Client: The target is a phage XkdN-like protein from Clostridium, possibly just one domain of it. Where does my minibinder sit on it?

Target sequence: MGKRYNIVNKIMNAKERAEIEIDEDHVFKINDSFAAAMMIKATMEDKKLDEEKKIEKVLGVAFKPDDIKYIKSLDLKLPGYVAIVNAVMAAIADVDLDEIEKKQEDNSTPSK

Starting binder: MTEEERRRDTRRQRILRIRLEASSIQFDYLLAKLAQGRPPADAERAGRRHRELIEEIRRLRRQG

Backbone model:
């Protein structure tokens, strides 16, 4: 007798999208699929792209056009966009944003 | 643009580039752990590169 493996709940949970809160009125679902992860990885590794183009492509993969329009309306400085890119990466990798950013700002903790 | 402004802009651009490269290394590491349940085969080389990048960020920030 062949055995049926029921993975419907696992597939439905794997389709649930992560969210990034830009501000209290704007929480956006992102494309955190495996395909998106591979496209973002390829974008970040592409030495032909400057930093601004990498950011633009990552946003284009992760966010819907209307959500990108809102993000751009905020007139963020470049470090703000880097923070959003890091948040996308954290969401796809299923870790807290601090896991990525803490390692980039590791200063010696004062003994106090 | 004054020379001081140019130096500040250059330092900010360098830090931004280094941050993005560090993020890419971290992302690759995290994706490999997620997919395989263990660190990737080149984790030690990637870790050394990541540390170099973080040290360079620290050096650049102390200049300002």
């Amino acid at each position: 007798m062949g055995k049926r493996y029921n993975i419907v709940n696992k597939i439905m949970n794997a389709k649930e999208r992560a969210e990034i809160e830009i501000d209290e009125d704007h929480v956006f679902k992102i494309n955190d699929s495996f395909a998106a992860a591979m496209m973002i990885k390829a974008t970040m590794e592409d030495k032909k792209l400057d930093e601004e183009k990498k950011i633009e492509k990552v946003l284009g993969v992760a966010f819907k056009p209307d959500d990108i329009k809102y993000i751009k309306s905020l007139d963020l400085k470049l470090p703000g966009y880097v923070a959003i890119v890091n948040a996308v990466m954290a969401a796809i990798a299923d870790v807290d944003l601090d896991e990525i950013e803490k390692k980039q700002e590791d200063n010696s903790t004062p003994s106090k | 643009m004054t020379e001081e402004e140019r130096r500040r802009d250059t330092r900010r651009q360098r830090i931004l580039r280094i941050r993005l490269e560090a993020s890419s290394i971290q992302f690759d590491y995290l994706l490999a752990k997620l997919a395989q349940g263990r660190p990737p085969a080149d984790a030690e080389r990637a870790g050394r590169r990541h540390r170099e990048l973080i040290e360079e960020i620290r050096r650049l920030r102390r200049q300002g």

Consultant: Its first helix lies across a largely hydrophobic patch of target helices with charged edges, and both its helices meet a polar loop alongside. All structures and outcomes here are computed, not measured in an experiment.

Client: The start is our running best. In the binder, Leu31 on the first helix rests against target Ala37, and Arg61 on the second grazes target Gln104 and Glu105. Is Leu31→Tyr/Arg61→Tyr predicted to strengthen binding?

Consultant: No, predicted binding weakens greatly, and the binder has no reliable placement. Tyrosine may be too bulky beside target Ala37, but the two changes can't be judged separately.

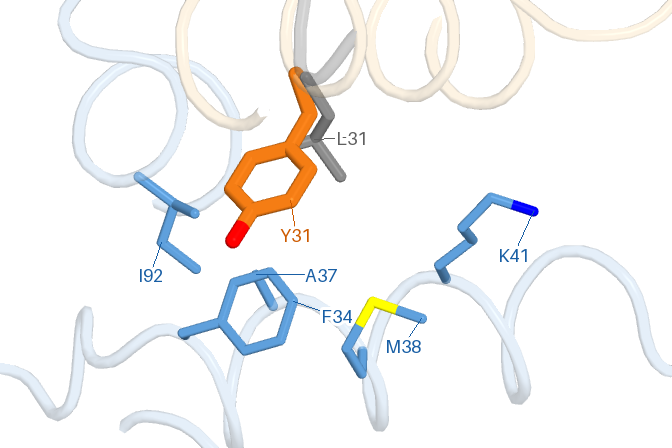
Leu31→Tyr, with the old side chain gray, the new one orange, and target residues including Ala37, Met38 and Lys41 blue. These views use one predicted model apiece and draw its polar contacts as dashes; the text goes by what most predictions agree on, which may be fewer bonds.

Client: Binder Ser23 hydrogen-bonds to target Asn86 and Gln104 and touches Met89. Would you class Ser23→Arg as stronger, weaker or unchanged?

Consultant: A far weaker binder in the prediction, with no settled arrangement. A small hydroxyl suits close polar partners, and long, charged arginine probably can't fit the same space.

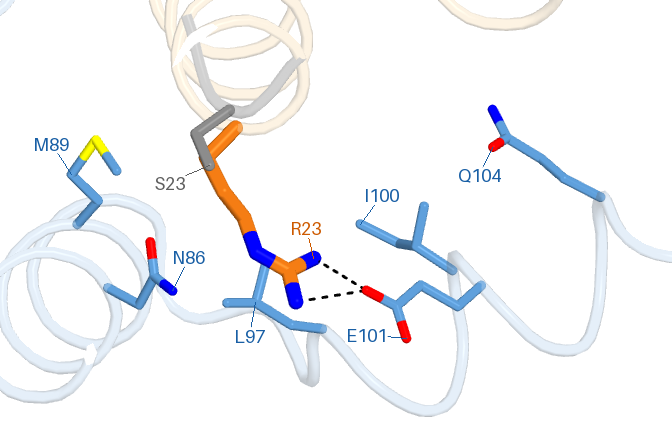
Ser23→Arg, with target Asn86, Met89 and Gln104.

Client: Binder Arg17 forms a salt bridge with target Glu51, while binder Leu20 lies against target Met44, Glu51 and Val82. What do you predict for Arg17→Glu/Leu20→Lys?

Consultant: Probably much weaker engagement, and no dependable complex emerges. Glutamate could repel target Glu51, and lysine brings charge to a mostly greasy spot. Either or both may be responsible.

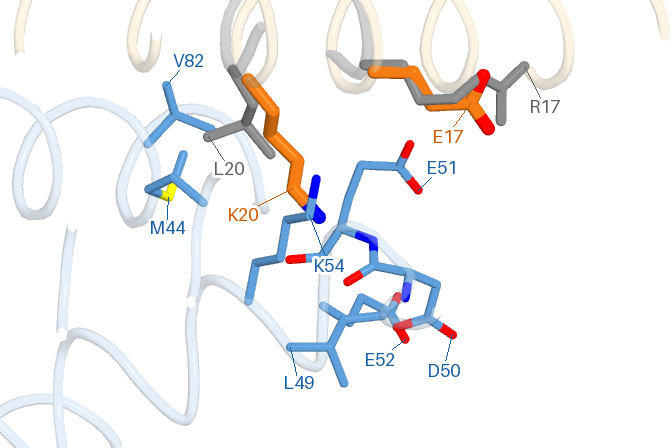
Arg17→Glu/Leu20→Lys laid onto the earlier design's pose, with target Met44, Glu51 and Val82.

Client: Binder Phe27 nestles among target Ala37, Ile40, Lys41, Met89 and Ile92. Does Phe27→Tyr bind more strongly than the running best?

Consultant: No, modelled binding falls sharply, and the binder's position becomes uncertain. Tyrosine adds only a hydroxyl, which suggests this hydrophobic pocket lacks the room or a hydrogen-bond partner for it.

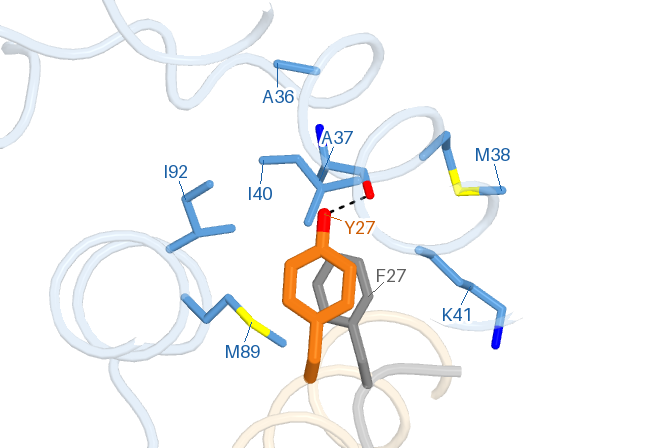
Phe27→Tyr, with target Ala37, Ile40, Met89 and Ile92.

Client: On the binder's second helix, Arg58 makes a salt bridge with target Asp106. Where does Arg58→Lys belong: stronger, weaker or no change?

Consultant: Essentially no predicted change, so arginine stays. Lysine holds no lasting contact with the target, which suggests that the bridge contributes little.

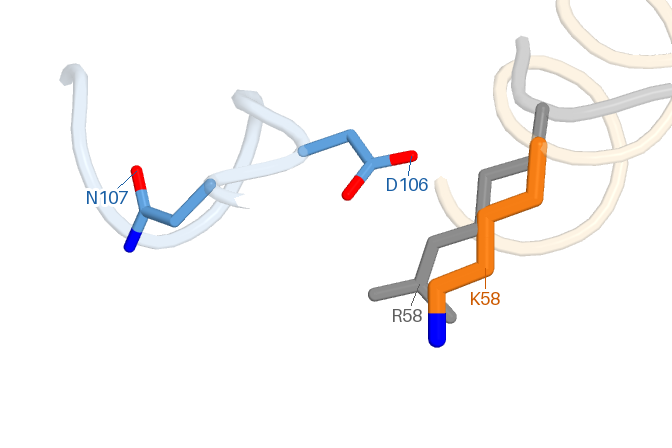
Arg58→Lys, with target Asp106 and Asn107.

Client: Binder Ser24 only brushes target Met44 and Glu45, as binder Arg61 does the target loop. What should Ser24→Thr/Arg61→Val do to engagement?

Consultant: It is expected to weaken, and the new contacts can't be trusted. Both replacements branch near the backbone, which helices tend to dislike, but this step isolates neither.

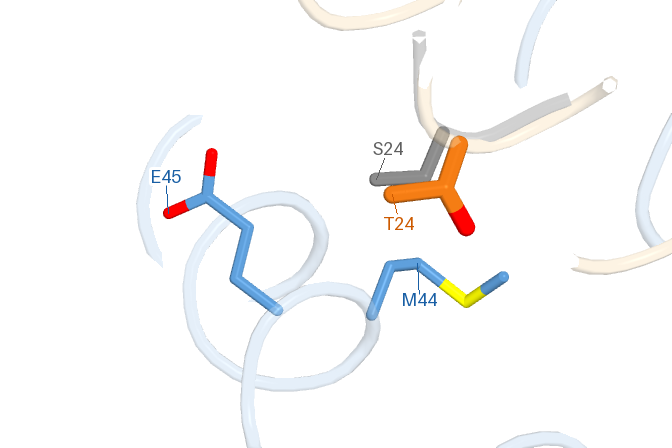
Ser24→Thr, with target Met44 and Glu45.

Client: Binder Leu34, late in the first helix, just reaches target Ile92 and Ala93. Does Leu34→Lys bring stronger binding?

Consultant: Yes, much stronger in the prediction, and this becomes the running best. Lysine only skims target Ala93 and Asp94. Elsewhere, binder Gln26 moves its hydrogen bond from the backbone of target Ile100 to that of Glu99 and meets Lys102, and binder Phe27 reaches target Ala93. Binder Ala22 and Ser23 lose some packing. A positive charge near target Asp94 plausibly helps, though such light contact doesn't explain so large a gain.

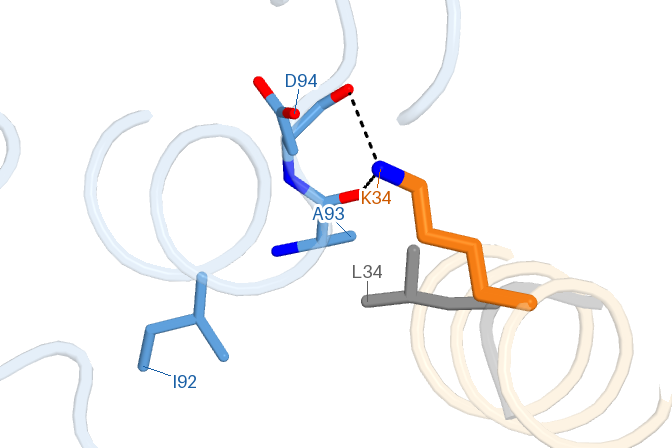
Leu34→Lys, with target Ile92, Ala93 and Asp94.

Client: With Lys34 carried forward, binder Ala22 makes only glancing contact with target Gln104. Is Ala22→His stronger, weaker or the same?

Consultant: Far weaker, as computed, with no convincing bound position. The ring may crowd the target loop where a methyl group leaves room.

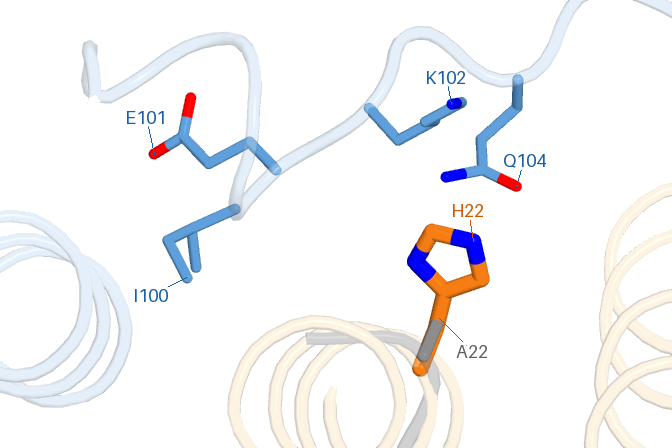
Ala22→His, with target Ile100, Glu101, Lys102 and Gln104.

Client: Binder Thr10, early in the first helix, has no regular partner on the target. What is your forecast for Thr10→Glu?

Consultant: Probably no change in engagement, so the running best stands. Glutamate finds no partner either, presumably because it lies outside the interface.

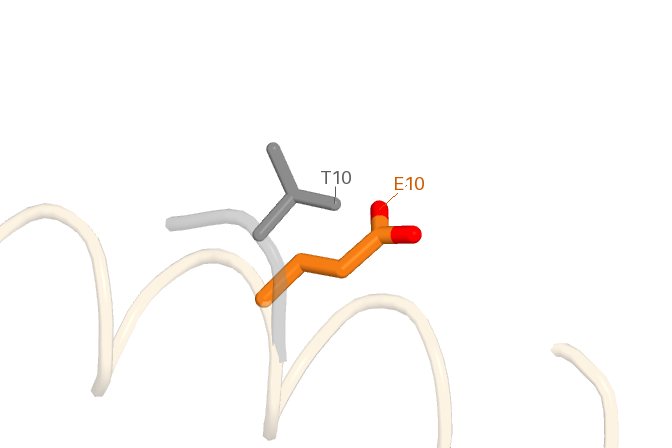
Thr10→Glu, with no target residue close enough to draw.

Client: Binder Arg17 still pairs with target Glu51, and binder Leu31 now leans on target Ala93. Does Arg17→Ile/Leu31→Pro improve on the running best?

Consultant: No, predicted binding is much weaker, with no well-defined complex. Isoleucine can't form the salt bridge, and proline probably distorts the main binding helix, but their shares of the loss are unknown.

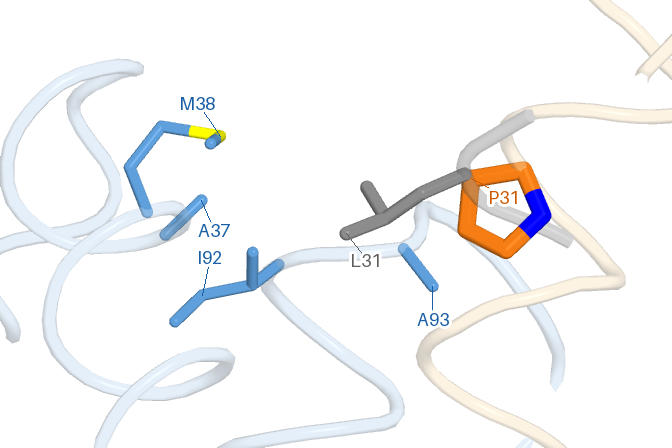
Leu31→Pro, with target Ala37, Met38, Ile92 and Ala93.

Client: In the running best, binder Ser24 sits against target Met44. How would you sort Ser24→Ala: stronger, weaker or unchanged?

Consultant: About unchanged in the prediction, so serine stays. Alanine touches the same methionine, suggesting that the hydroxyl is dispensable.

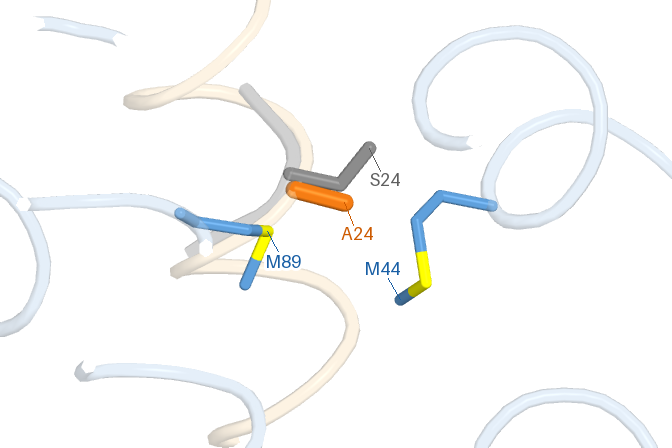
Ser24→Ala, with target Met44 and Met89.

Client: Binder Arg61 now hydrogen-bonds to the backbone of target Gln104. What consequence do you expect from Arg61→Glu?

Consultant: Weaker predicted engagement, so arginine is kept. Glutamate makes no sustained contact. Binder Arg19 also loses its hydrogen bonds and packing with target Gln104, although binder Arg58 gains a hydrogen bond there. Glutamate's side chain can't donate a hydrogen bond, and it may be repelled by target Glu105 and Asp106.

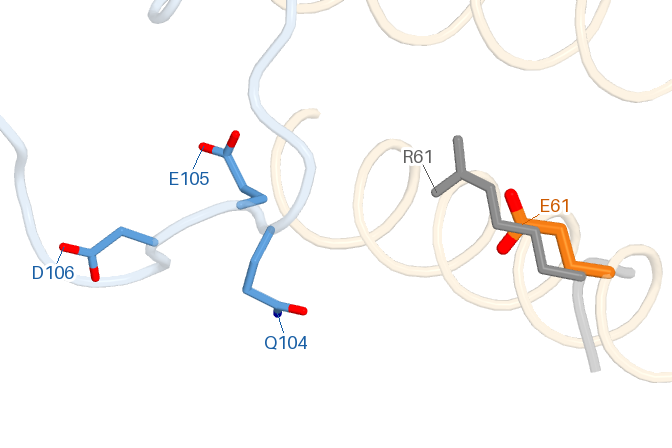
Arg61→Glu, with target Gln104, Glu105 and Asp106.

Client: Binder Leu30, on the first helix, contacts target Val95 and Glu99. Does Leu30→His give stronger binding?

Consultant: Yes, stronger binding is predicted, and His30 joins Lys34 in the running best. Histidine keeps both neighbours. Binder Gln26 adds packing against target Glu99, while binder Asp28 loses its packing against target Lys41. A polar ring may suit this half-greasy, half-acidic edge better than leucine, though the contacts don't settle the reason.

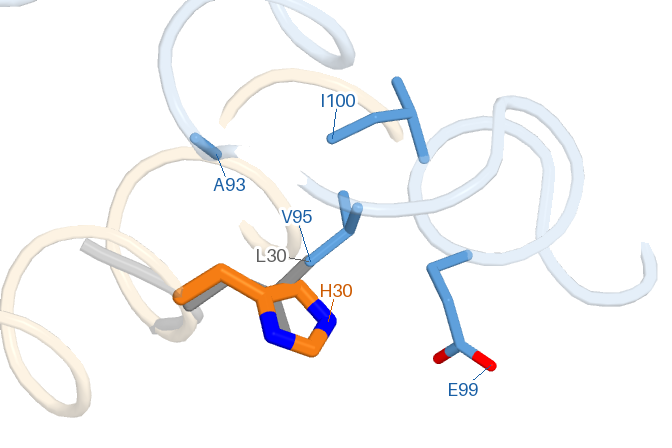
Leu30→His, with target Ala93, Val95, Glu99 and Ile100.

Client: Binder Arg12, early in the first helix, makes no persistent target contact. Is Arg12→His a stronger binder, a weaker one or neither?

Consultant: Neither, by the prediction, and it isn't carried forward. Histidine also stays free of the target, so there is probably little to gain or lose.

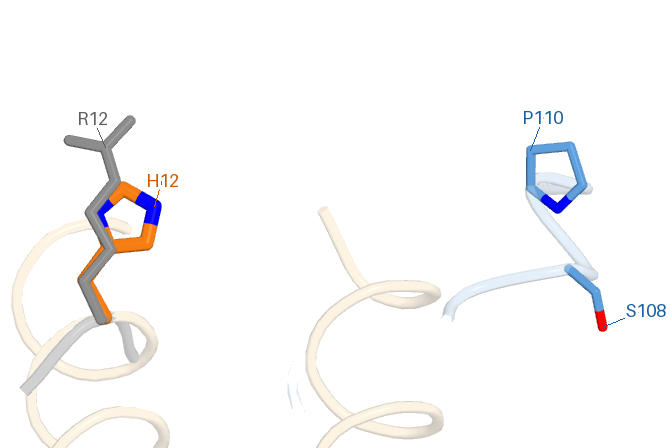
Arg12→His, with target Ser108 and Pro110.

Client: Binder Leu16 lies against target Leu78, Pro79 and Val82, and binder Phe27 against target Ile40, Lys41, Met89, Ile92 and Ala93. What do you predict for Leu16→Phe/Phe27→Ala?

Consultant: Probably far weaker engagement, and the binder can't be placed with confidence. Alanine would leave the pocket largely empty. Together with the tyrosine result, that suggests a close fit for phenylalanine, but the larger residue at binder position 16 could also hurt.

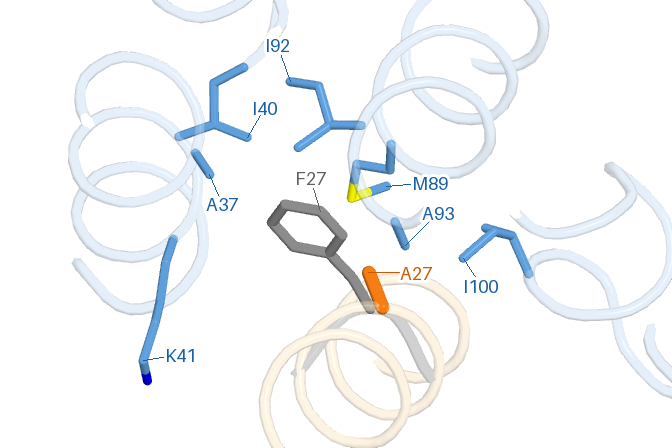
Phe27→Ala laid onto the earlier design's pose, with target Ile40, Lys41, Met89 and Ile92.

Client: Binder Asp9 and Ala35, toward opposite ends of the first helix, both lack a consistent target contact. Does Asp9→Ala/Ala35→Leu bind more strongly than the running best?

Consultant: Yes, modelled binding strengthens, and both changes are carried forward. Ala9 remains out of contact, while Leu35 reaches target Phe34. Binder Lys34 now hydrogen-bonds to the backbone of target Ile92 and settles against Ala93 and Asp94. The added hydrophobic contact is a likely reason, but alanine may also steady the helix, and neither change appears alone.

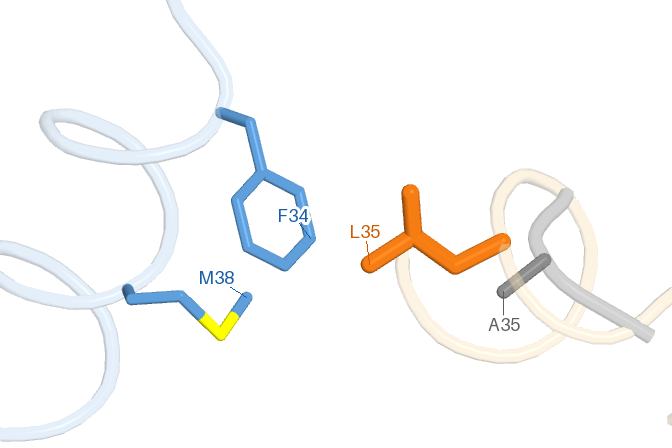
Ala35→Leu, with target Phe34 and Met38.

Client: Binder His50, on the second helix, rests against target Lys102. Which bin takes His50→Phe: stronger, weaker or no change?

Consultant: Weaker, as predicted, so histidine stays. Phenylalanine meets target Lys103 and Gln104 instead. Binder Gln26 trades its hydrogen bond to target Glu99 for ones to Ile100 and Gln104, and binder Ile54 reaches target Asn107. Meanwhile, binder Arg19 and Leu20 lose packing with target Gln104 and Val82, respectively. The nonpolar ring may push this polar loop into a less favorable arrangement.

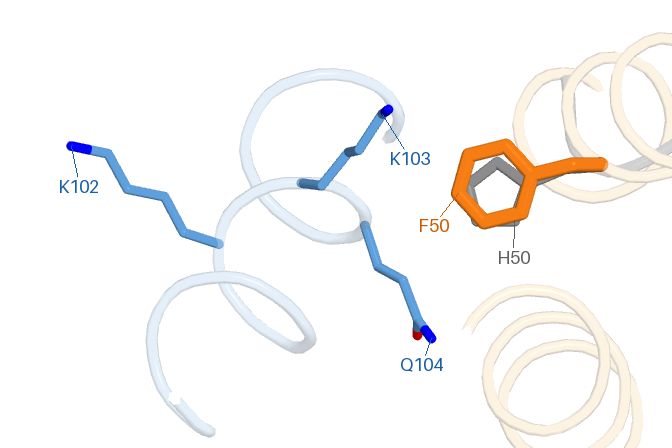
His50→Phe, with target Lys102, Lys103 and Gln104.

Client: Binder Gln63, at the end of the second helix, has no stable contact with the target. What should Gln63→Glu do to engagement?

Consultant: No real change is predicted, so glutamine stays. Glutamate makes no lasting contact either, and its charge is probably too distant to matter.

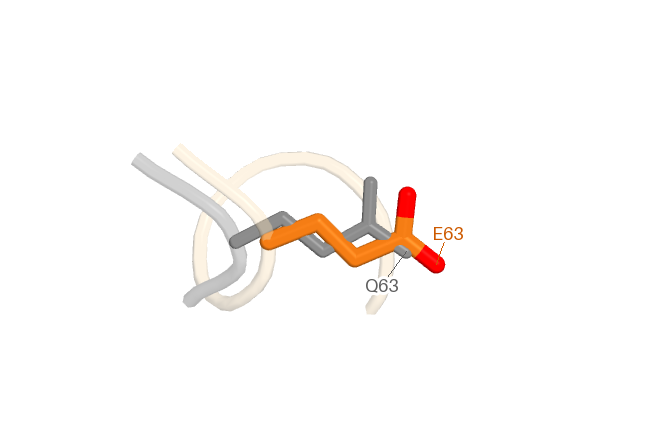
Gln63→Glu, with no target residue near enough to show.

Client: Which design comes out best overall?

Consultant: The one carrying Asp9→Ala/Leu30→His/Leu34→Lys/Ala35→Leu. It is predicted to bind far more strongly than the start, with a confidently modelled interface.

Its sequence: MTEEERRRATRRQRILRIRLEASSIQFDYHLAKKLQGRPPADAERAGRRHRELIEEIRRLRRQG

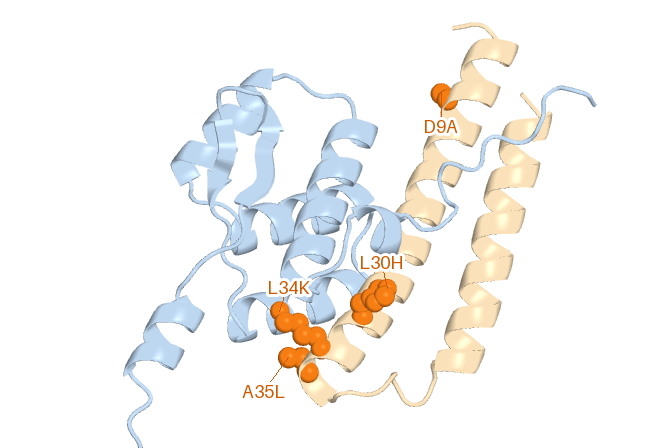
The whole final complex, with the target pale blue, the binder pale orange, and side chains that differ from the start as orange spheres.

Client: So what does this target want from a binder?

Consultant: The predictions favor a helix with a closely fitted hydrophobic centre. Binder Phe27 fills the pocket around target Ile40, Met89 and Ile92, with binder Leu16, Leu20 and Leu31 extending the greasy face, although those leucines are only ever changed in pairs with other positions. Small residues are favored nearby: Ser23 to hydrogen-bond with target Asn86 and Gln104, alanine at binder position 22, and serine or alanine at 24.

Toward the edge, they favor binder His30 beside target Val95 and Glu99, binder Lys34 near target Asp94, and binder Leu35 against target Phe34, the last supported only together with binder Ala9. Along the target loop they favor polar partners, namely binder Arg19, Gln26, His50 and Arg61. The substitutions at binder positions 10, 12, 58 and 63 make little computed difference.

On the binder, the predictions argue against bulk at 22 or 23, an added hydroxyl at 27, a nonpolar ring at 50 and a negative charge at 61. With less certainty, because the changes come in pairs, they also discourage shrinking Phe27, putting charge at 20, giving up Arg17, or placing proline or tyrosine at 31.